The target is the bacterial thiosulfate sulfurtransferase GlpE.

Target sequence: MENKAVKRVNVVEATSLLNTDAVTIVDIRDRQSFEVDHMQNAHHVTGNNAKDFIDKTDKDQPLLVYCYHGNSSQVAAEYFSENGFNKVYTLDGGFDIWRTKNS

Starting binder sequence: SEEEELSERLRRRAERVVRRAAARMIRRKLREGKLKPKDEKRALRRMLRHGRRLIDRALKSAAESGELENLVFDEKEVGDAFQFGFDLENQ

Predicted starting complex, target first:
């Protein structure tokens, strides 16, 4: 199988990853929620712009995909992994946990 | 076992969440003219199938990490997943 497995990270692991590497961050939540608050430097990616995002983004740079609670981002992350991203992560607990731990 | 009983309760709750999210999405797409009434049943079946995959993954992930008691699975998150998939299939 040519695709890499998507890896789950908790907030501590995600923070370490962000401090160690240049990481591309993807927020798949609705636009209103993204505009209210989001992880620093996150790209807002929907099904409408996902193909363009993939075309323009370095596939060897780690990709962290998050949603509200961490349950829906795994499906989107698998889509990205199937489309060439070599190091795909999802955030356990989603933005809900990230916000409470990093505010 | 207690874990199996918890998992089954969580699945039933998650299934209700998926059905509510699907109904909301269907109503919205019909209102916006992006879904024709004749296609409603087919679209609902596809959304419920997608939602079942989300549930399976969430429960598997939570069980593997010992986090079943802390699983949060709500309509807003499911709705975002449905929107993501809908947009991909239409672009």
């Amino acid at each position: 199988m040519e695709n890499k497995a998507v890896k789950r990270v908790n907030v501590v692991e995600a923070t370490s990853l962000l401090n160690t590497d240049a990481v591309t961050i993807v927020d798949i939540r609705d636009r209103q929620s993204f505009e209210v608050d989001h992880m620093q430097n996150a790209h807002h990616v929907t099904g409408n712009n996902a193909k363009d995002f993939i075309d323009k983004t370095d596939k060897d740079q780690p990709l962290l995909v998050y949603c509200y609670h961490g349950n829906s981002s795994q499906v989107a992350a698998e889509y990205f992994s199937e489309n060439g991203f070599n190091k795909v992560y999802t955030l356990d607990g989603g933005f809900d946990i990230w916000r409470t731990k990093n505010s | 076992s207690e874990e199996e009983e918890l998992s089954e309760r969580l699945r039933r709750r998650a299934e209700r969440v998926v059905r509510r999210a699907a109904a909301r999405m269907i109503r919205r797409k019909l209102r916006e003219g992006k879904l024709k009434p004749k296609d409603e049943k087919r679209a609902l079946r596809r959304m419920l199938r997608h939602g079942r995959r989300l549930i399976d993954r969430a429960l598997k992930s939570a069980a593997e990490s010992g986090e079943l008691e802390n699983l949060v699975f709500d309509e807003k998150e499911v709705g975002d997943a449905f929107q993501f998939g809908f947009d991909l299939e239409n672009q």

All structures were computer models, and the effects on binding were predicted from their interfaces rather than measured.

## Glu8 to alanine

With alanine in place of the binder's Glu8, the mutant ranked level with the starting design, which remained the running best. Neither side chain made lasting contact with GlpE from this position in helix 1, so the lost charge probably mattered little to the interface.

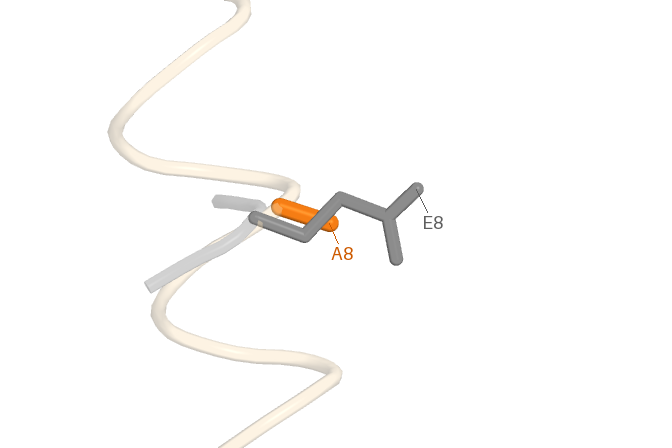
Alanine (orange) in place of Glu8 (gray), with no target residue, blue in the close-ups, near enough to be drawn. Only one of the repeated predictions is pictured each time, with dashes for its possible hydrogen bonds; a bond that most other predictions lack is treated as absent in the text.

## Leu71 to proline

Proline in place of Leu71, in the binder's loop between helices 2 and 3, ranked lower and was dropped. Leucine had only grazed target Asn71, and proline made no stable contact. Binder Glu77 also lost a hydrogen bond to Asn71, suggesting that proline's constrained backbone disturbed the nearby start of helix 3.

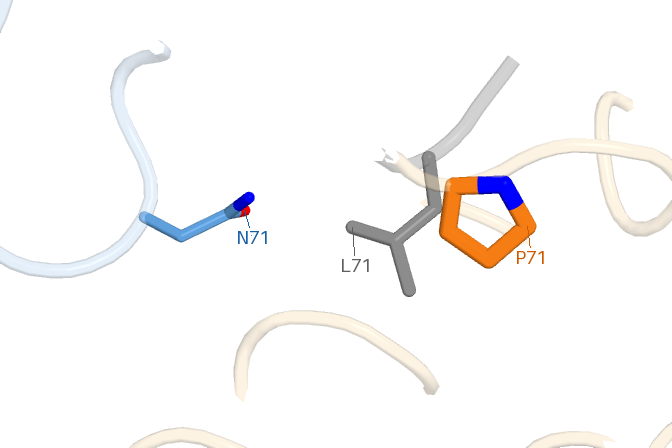
Proline in place of Leu71, shown with target Asn71.

## Leu54 to alanine

The calculation disfavored alanine in place of Leu54 in binder helix 2, so leucine stayed. It had lightly touched target Asn71, Ser72 and Val75, whereas alanine settled against Gln74 and Val75 in a shifted pose. Binder Arg46 gained a salt bridge to target Glu82, but binder Val72 left target His69 and binder Glu77 lost a hydrogen bond to Asn71. Leucine's bulk may have helped set the binder's orientation.

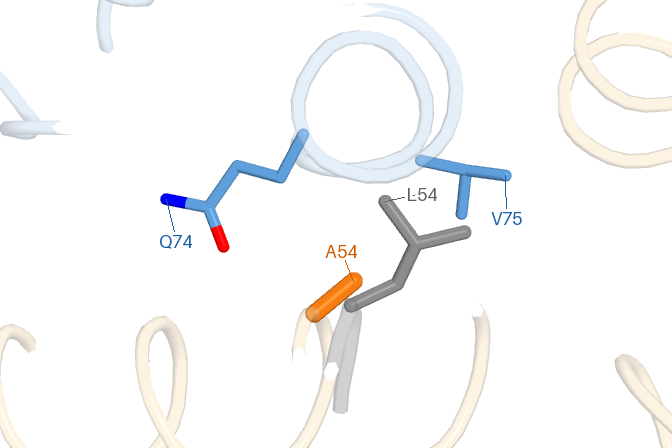
Alanine in place of Leu54 beside target Gln74 and Val75, with the old binder overlaid on the new pose.

## Ala81 to leucine

Leucine in place of Ala81, in binder helix 3, came out ahead in the prediction and became the running best. Alanine had scarcely reached target Ser72, while leucine rested against target Val75. Binder Leu54 also gained packing against target Asn71, although binder Phe84 lost contact with target Ala76. The longer side chain probably helped by covering the valine's nonpolar surface.

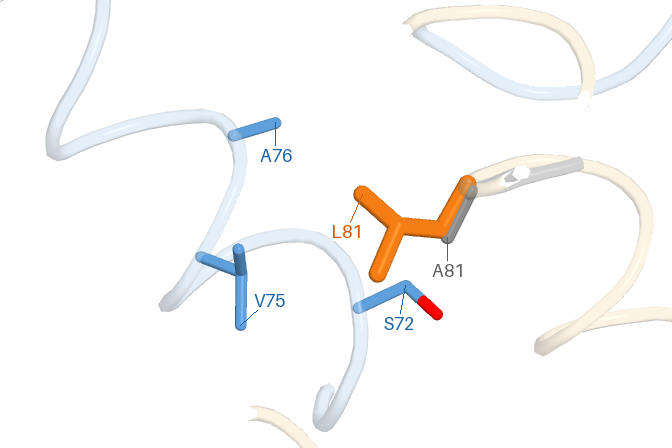
Leucine in place of Ala81, with target Ser72, Val75 and Ala76.

## Ser61 to alanine

Alanine in place of Ser61 in binder helix 2 left the ranking essentially unchanged and was not kept. Serine had both touched and hydrogen-bonded to target Arg8; alanine retained only the packing. Those bonds apparently offered little net benefit, perhaps because water could satisfy the same groups.

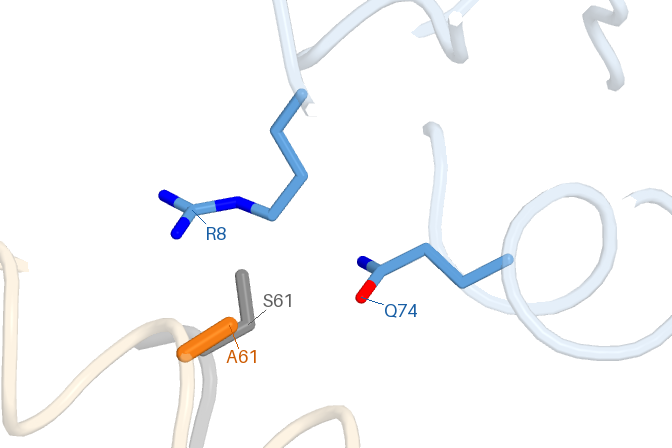
Alanine in place of Ser61, near target Arg8 and Gln74.

## Arg57 to tyrosine

A mutant with tyrosine in place of Arg57, in binder helix 2, was predicted to bind about as well as the running best, which stood. Arginine had lain against target Gln74 and formed a salt bridge with Glu78. Tyrosine covered Gln74, Val75 and Glu78 and hydrogen-bonded to the glutamate. Losses elsewhere, including binder Leu54's contact with Val75, may have offset the broader packing.

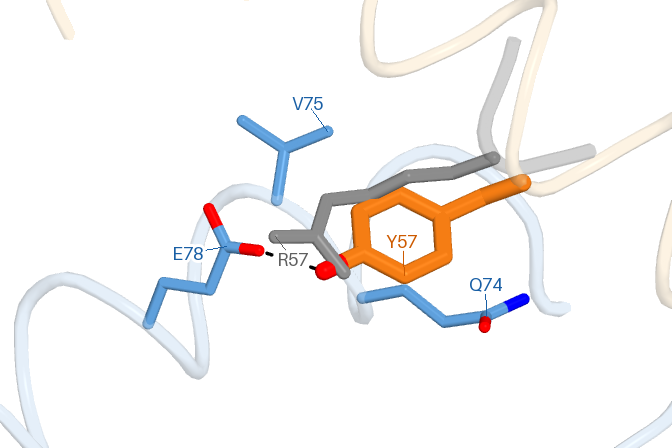
Tyrosine in place of Arg57, with target Gln74, Val75 and Glu78.

## Ala58 to valine

Valine in place of Ala58 in binder helix 2 made no clear difference to the prediction, and alanine was retained. Both sat against target Asn71, but binder Leu54 lost its own contact with that residue in the mutant. The added bulk seemed merely to redistribute the packing.

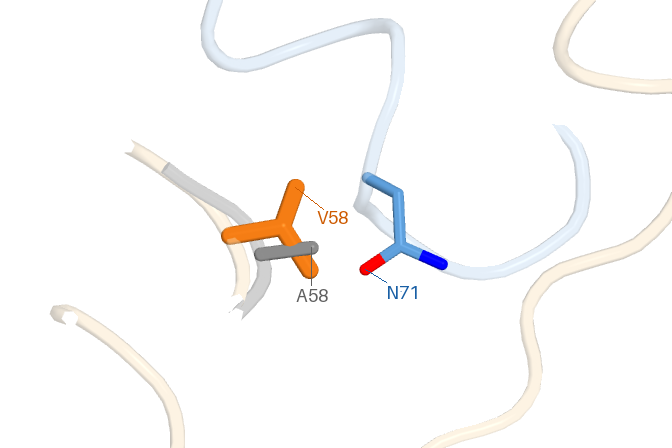
Valine in place of Ala58, beside target Asn71.

## Glu67 to alanine

The calculation was indifferent to alanine in place of the binder's Glu67, leaving the running best unchanged. This loop position had no persistent contact with GlpE before or after the mutation, consistent with its charge playing little part at the interface.

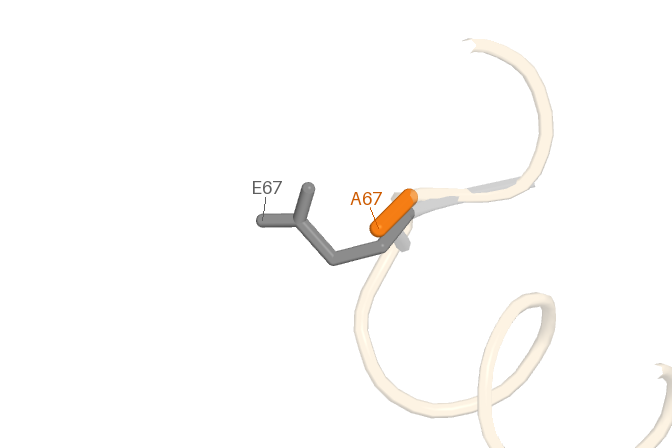
Alanine in place of Glu67, with no target residue close enough to show.

## Val72 to alanine

Alanine in place of Val72 in the binder's loop was predicted to bind worse and was discarded. Like valine, it touched target His69 and made a backbone hydrogen bond to target Asn71. The contacts did not explain the decline, though a lone methyl group may have covered the histidine less fully.

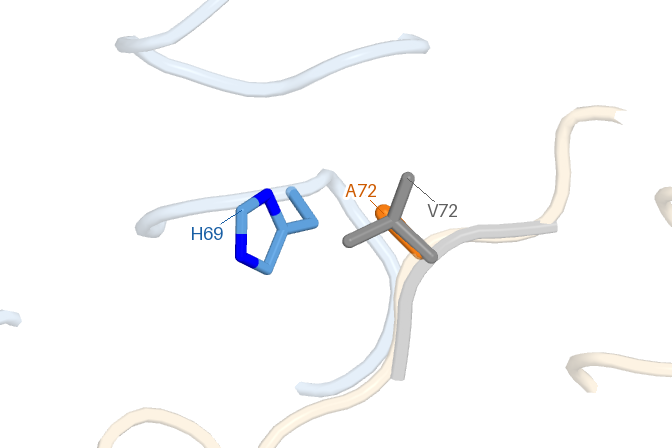
Alanine in place of Val72, next to target His69.

## Ser65 to tryptophan

With tryptophan in place of Ser65, near the end of binder helix 2, the mutant came out behind in the prediction and was set aside. Serine had brushed target Arg8, and tryptophan lay more fully against it. Aromatic rings often pair well with arginine, so this contact gave no evident reason for the result.

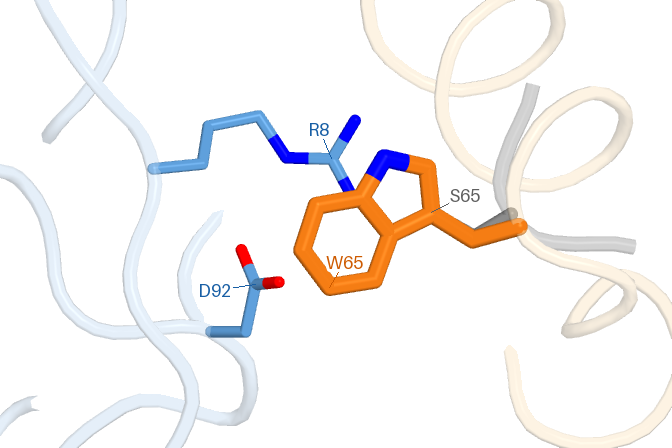
Tryptophan in place of Ser65, with target Arg8 and Asp92.

## Ala58 to methionine

Methionine in place of Ala58 in binder helix 2 ranked lower than the running best and was not adopted. It still met target Asn71, but that residue lost its backbone hydrogen bond with binder Val72 and its packing with binder Phe73. Since the more compact valine had been tolerated, methionine's length may have crowded the neighboring loop.

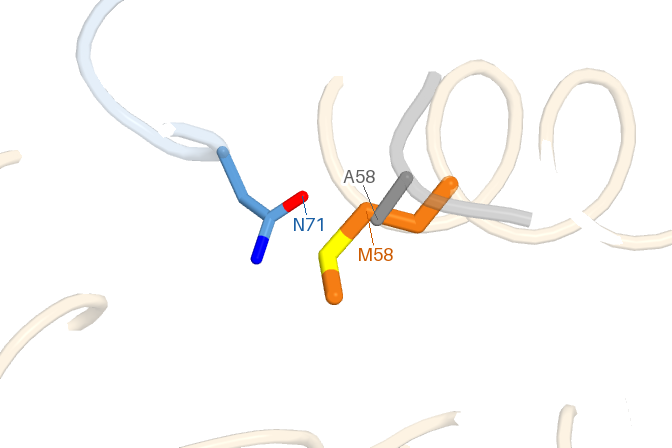
Methionine in place of Ala58, beside target Asn71.

## Gly85 to phenylalanine

Phenylalanine in place of Gly85, in binder helix 3, was predicted to bind far better and joined Leu81 in the running best. Glycine had made no sustained contact, whereas the ring lay against target Val75 and Tyr79. Binder Phe84 also reached target Ala50, while binder Phe73 lost contact with target Asn71. One helical turn from Leu81, the new ring probably filled vacant space and extended the same hydrophobic patch.

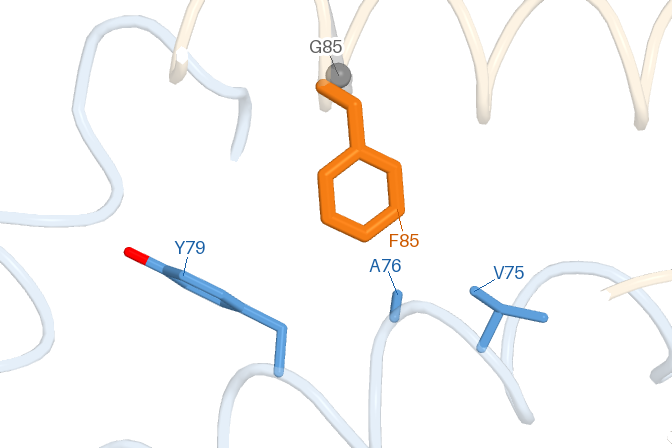
Phenylalanine in place of Gly85, with target Val75, Ala76 and Tyr79.

## Arg57 to leucine

The calculation favored leucine in place of Arg57 in binder helix 2, and the mutation was carried forward. The salt bridge to target Glu78 gave way to packing against Gln74 and Val75, and binder Ser61 exchanged a hydrogen bond to target Arg8 for one to Gln74. A compact nonpolar side chain may have suited the patch around Val75. Tyrosine had reached the same residues without a gain, but before Phe85 was present, so either shape or context could have made the difference.

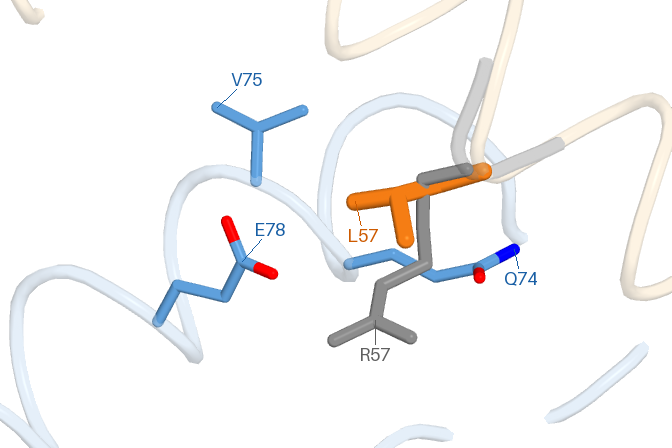
Leucine in place of Arg57, with target Gln74, Val75 and Glu78.

## Gln91 to threonine

Threonine in place of Gln91, the binder's last residue, ranked alongside the running best without replacing it. Glutamine had hydrogen-bonded to the backbone of target Gly47, while the shorter threonine only skimmed Gly47 and Asn48. A bond at a potentially mobile chain end may have been worth little, or a new one between binder Lys76 and target Tyr68 may have compensated.

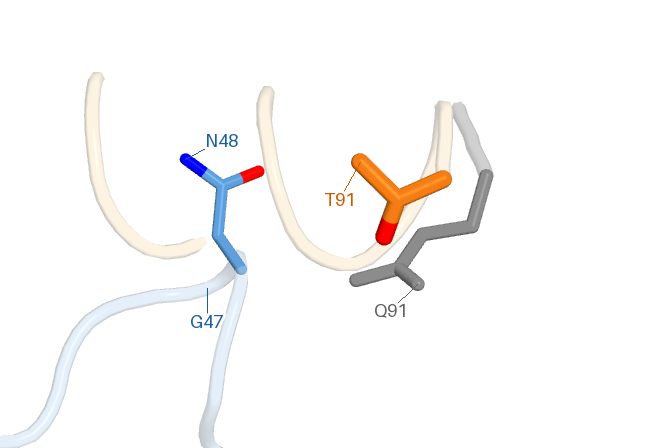
Threonine in place of Gln91, near target Gly47 and Asn48.

## Ala58 to asparagine

The prediction came out about even for asparagine in place of Ala58 in binder helix 2, so alanine stayed. Asparagine preserved the contact with target Asn71 and added hydrogen bonds to its backbone and to target Gln74. The cost of stripping water from the amide may have cancelled that gain, as may the loss of binder Glu64's salt bridge to target Arg8.

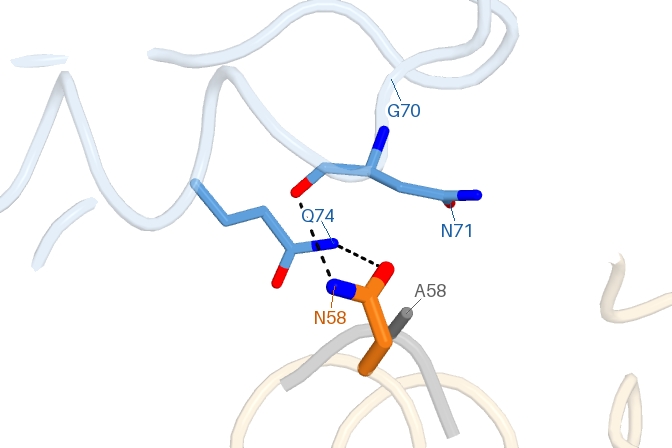
Asparagine in place of Ala58, with target Gly70, Asn71 and Gln74.

## Phe84 to histidine

Histidine in place of Phe84, in binder helix 3, ranked far lower and was rejected. Phenylalanine had nestled among target Val45, Thr46, Gly47, Ala50, Tyr79 and Phe80; histidine held on to Thr46 alone. Binder Asp80 also lost contact with target Arg29. The smaller, more polar ring was probably a poor match for this largely hydrophobic pocket.

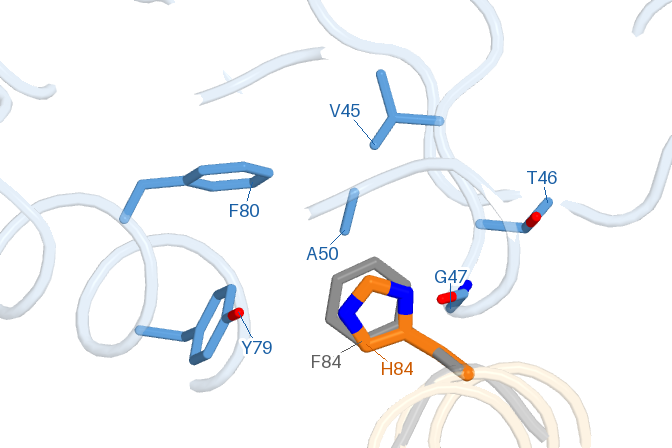
Histidine in place of Phe84, with target Val45, Thr46, Gly47, Ala50, Tyr79 and Phe80.

## Phe85 to tryptophan

Tryptophan in place of Phe85 in binder helix 3 was disfavored by the calculation, and phenylalanine remained. Both rings met target Val75 and Tyr79. Farther away, binder Asp74 lost packing against target His69, and binder Glu77 traded a hydrogen bond to the backbone of target Tyr68 for contacts with Asn71. The larger ring may have nudged the helix without reaching any new partner itself.

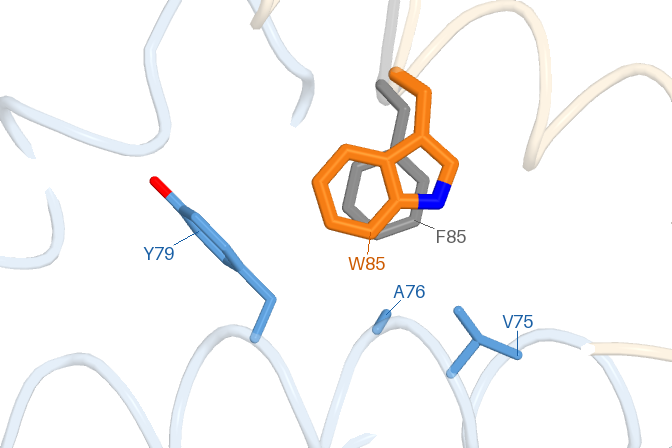
Tryptophan in place of Phe85, with target Val75, Ala76 and Tyr79.

## Glu77 to alanine

With alanine in place of Glu77, early in binder helix 3, predicted binding was about the same and the running best stood. Glutamate had fitted against target Cys67, His69 and Ser72 and hydrogen-bonded to the backbone of Tyr68, His69 and Gly70. Alanine touched Tyr68 and kept only the backbone hydrogen bond to Ser72, while binder Val72 and Asp80 also lost hydrogen bonds. The contacts alone did not explain the tie; possibly glutamate's bonds just repaid the cost of burying its charge.

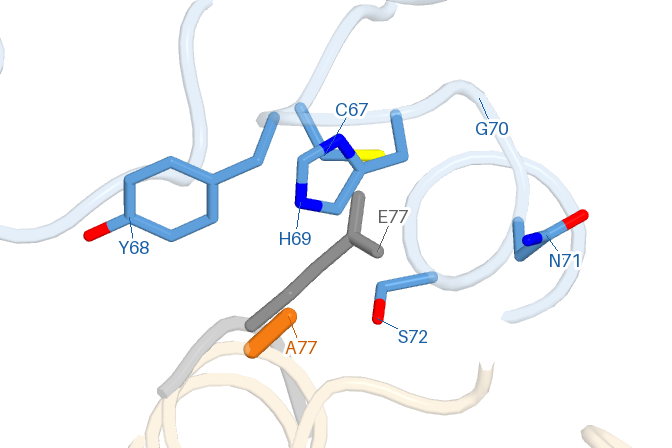
Alanine in place of Glu77, beside target Cys67 through Ser72.

## Glu77 to proline

Proline in place of the binder's Glu77 ranked on a par with the running best and was not taken forward. Of glutamate's contacts, only the backbone hydrogen bond to target Ser72 survived, and binder Asp74 parted from target His69. Proline is often tolerated near the start of a helix, and the result again suggested that the carboxylate added little overall.

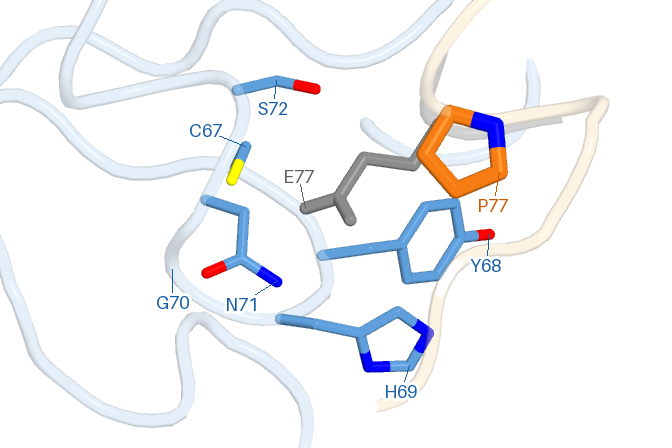
Proline in place of Glu77, beside target Cys67 through Ser72.

## The overall best design

The best design carried leucine in place of Arg57, leucine in place of Ala81 and phenylalanine in place of Gly85. It ranked far higher than the starting design, and its interface was predicted with confidence.

Final binder sequence: SEEEELSERLRRRAERVVRRAAARMIRRKLREGKLKPKDEKRALRRMLRHGRRLIDLALKSAAESGELENLVFDEKEVGDLFQFFFDLENQ

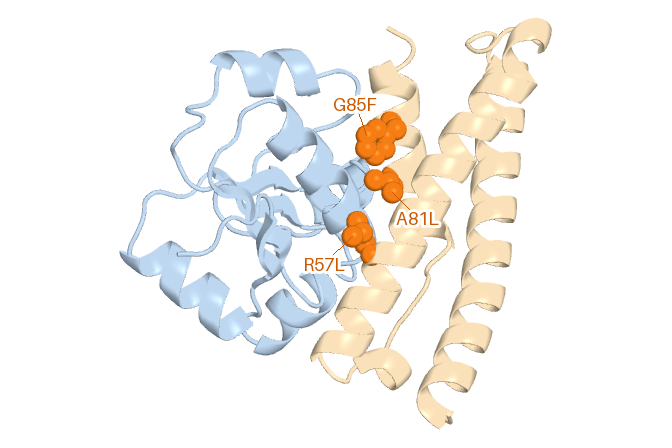
The final complex, with GlpE pale blue, the binder pale orange and the side chains that differ from the start as orange spheres.

## What the predictions favored

Above all, the predictions favored well-fitted hydrophobic side chains around target Val75 and Tyr79. Binder Leu57, Leu81 and Phe85 converged on Val75, with Phe85 also covering Tyr79 and giving the largest gain, while Phe84 occupied the adjoining pocket. An aromatic ring alone was not enough: tryptophan ranked lower than phenylalanine at position 85, and histidine far lower at 84.

Near target His69 and Asn71, the calculation preferred keeping binder Leu54 and Val72 over trimming either to alanine. Binder position 58 accepted alanine, valine or asparagine, but the longer methionine was disfavored, as were proline at 71 and tryptophan at 65.

Polar contacts were a weaker guide. Removing hydrogen bonds at binder positions 61, 77 and 91, or adding them at 58, left predicted binding about the same, and the salt bridge at 57 was dispensable. The favored binder kept phenylalanine at 84 and 85, supported them with leucine at 57 and 81, and left the loop before helix 3 uncrowded.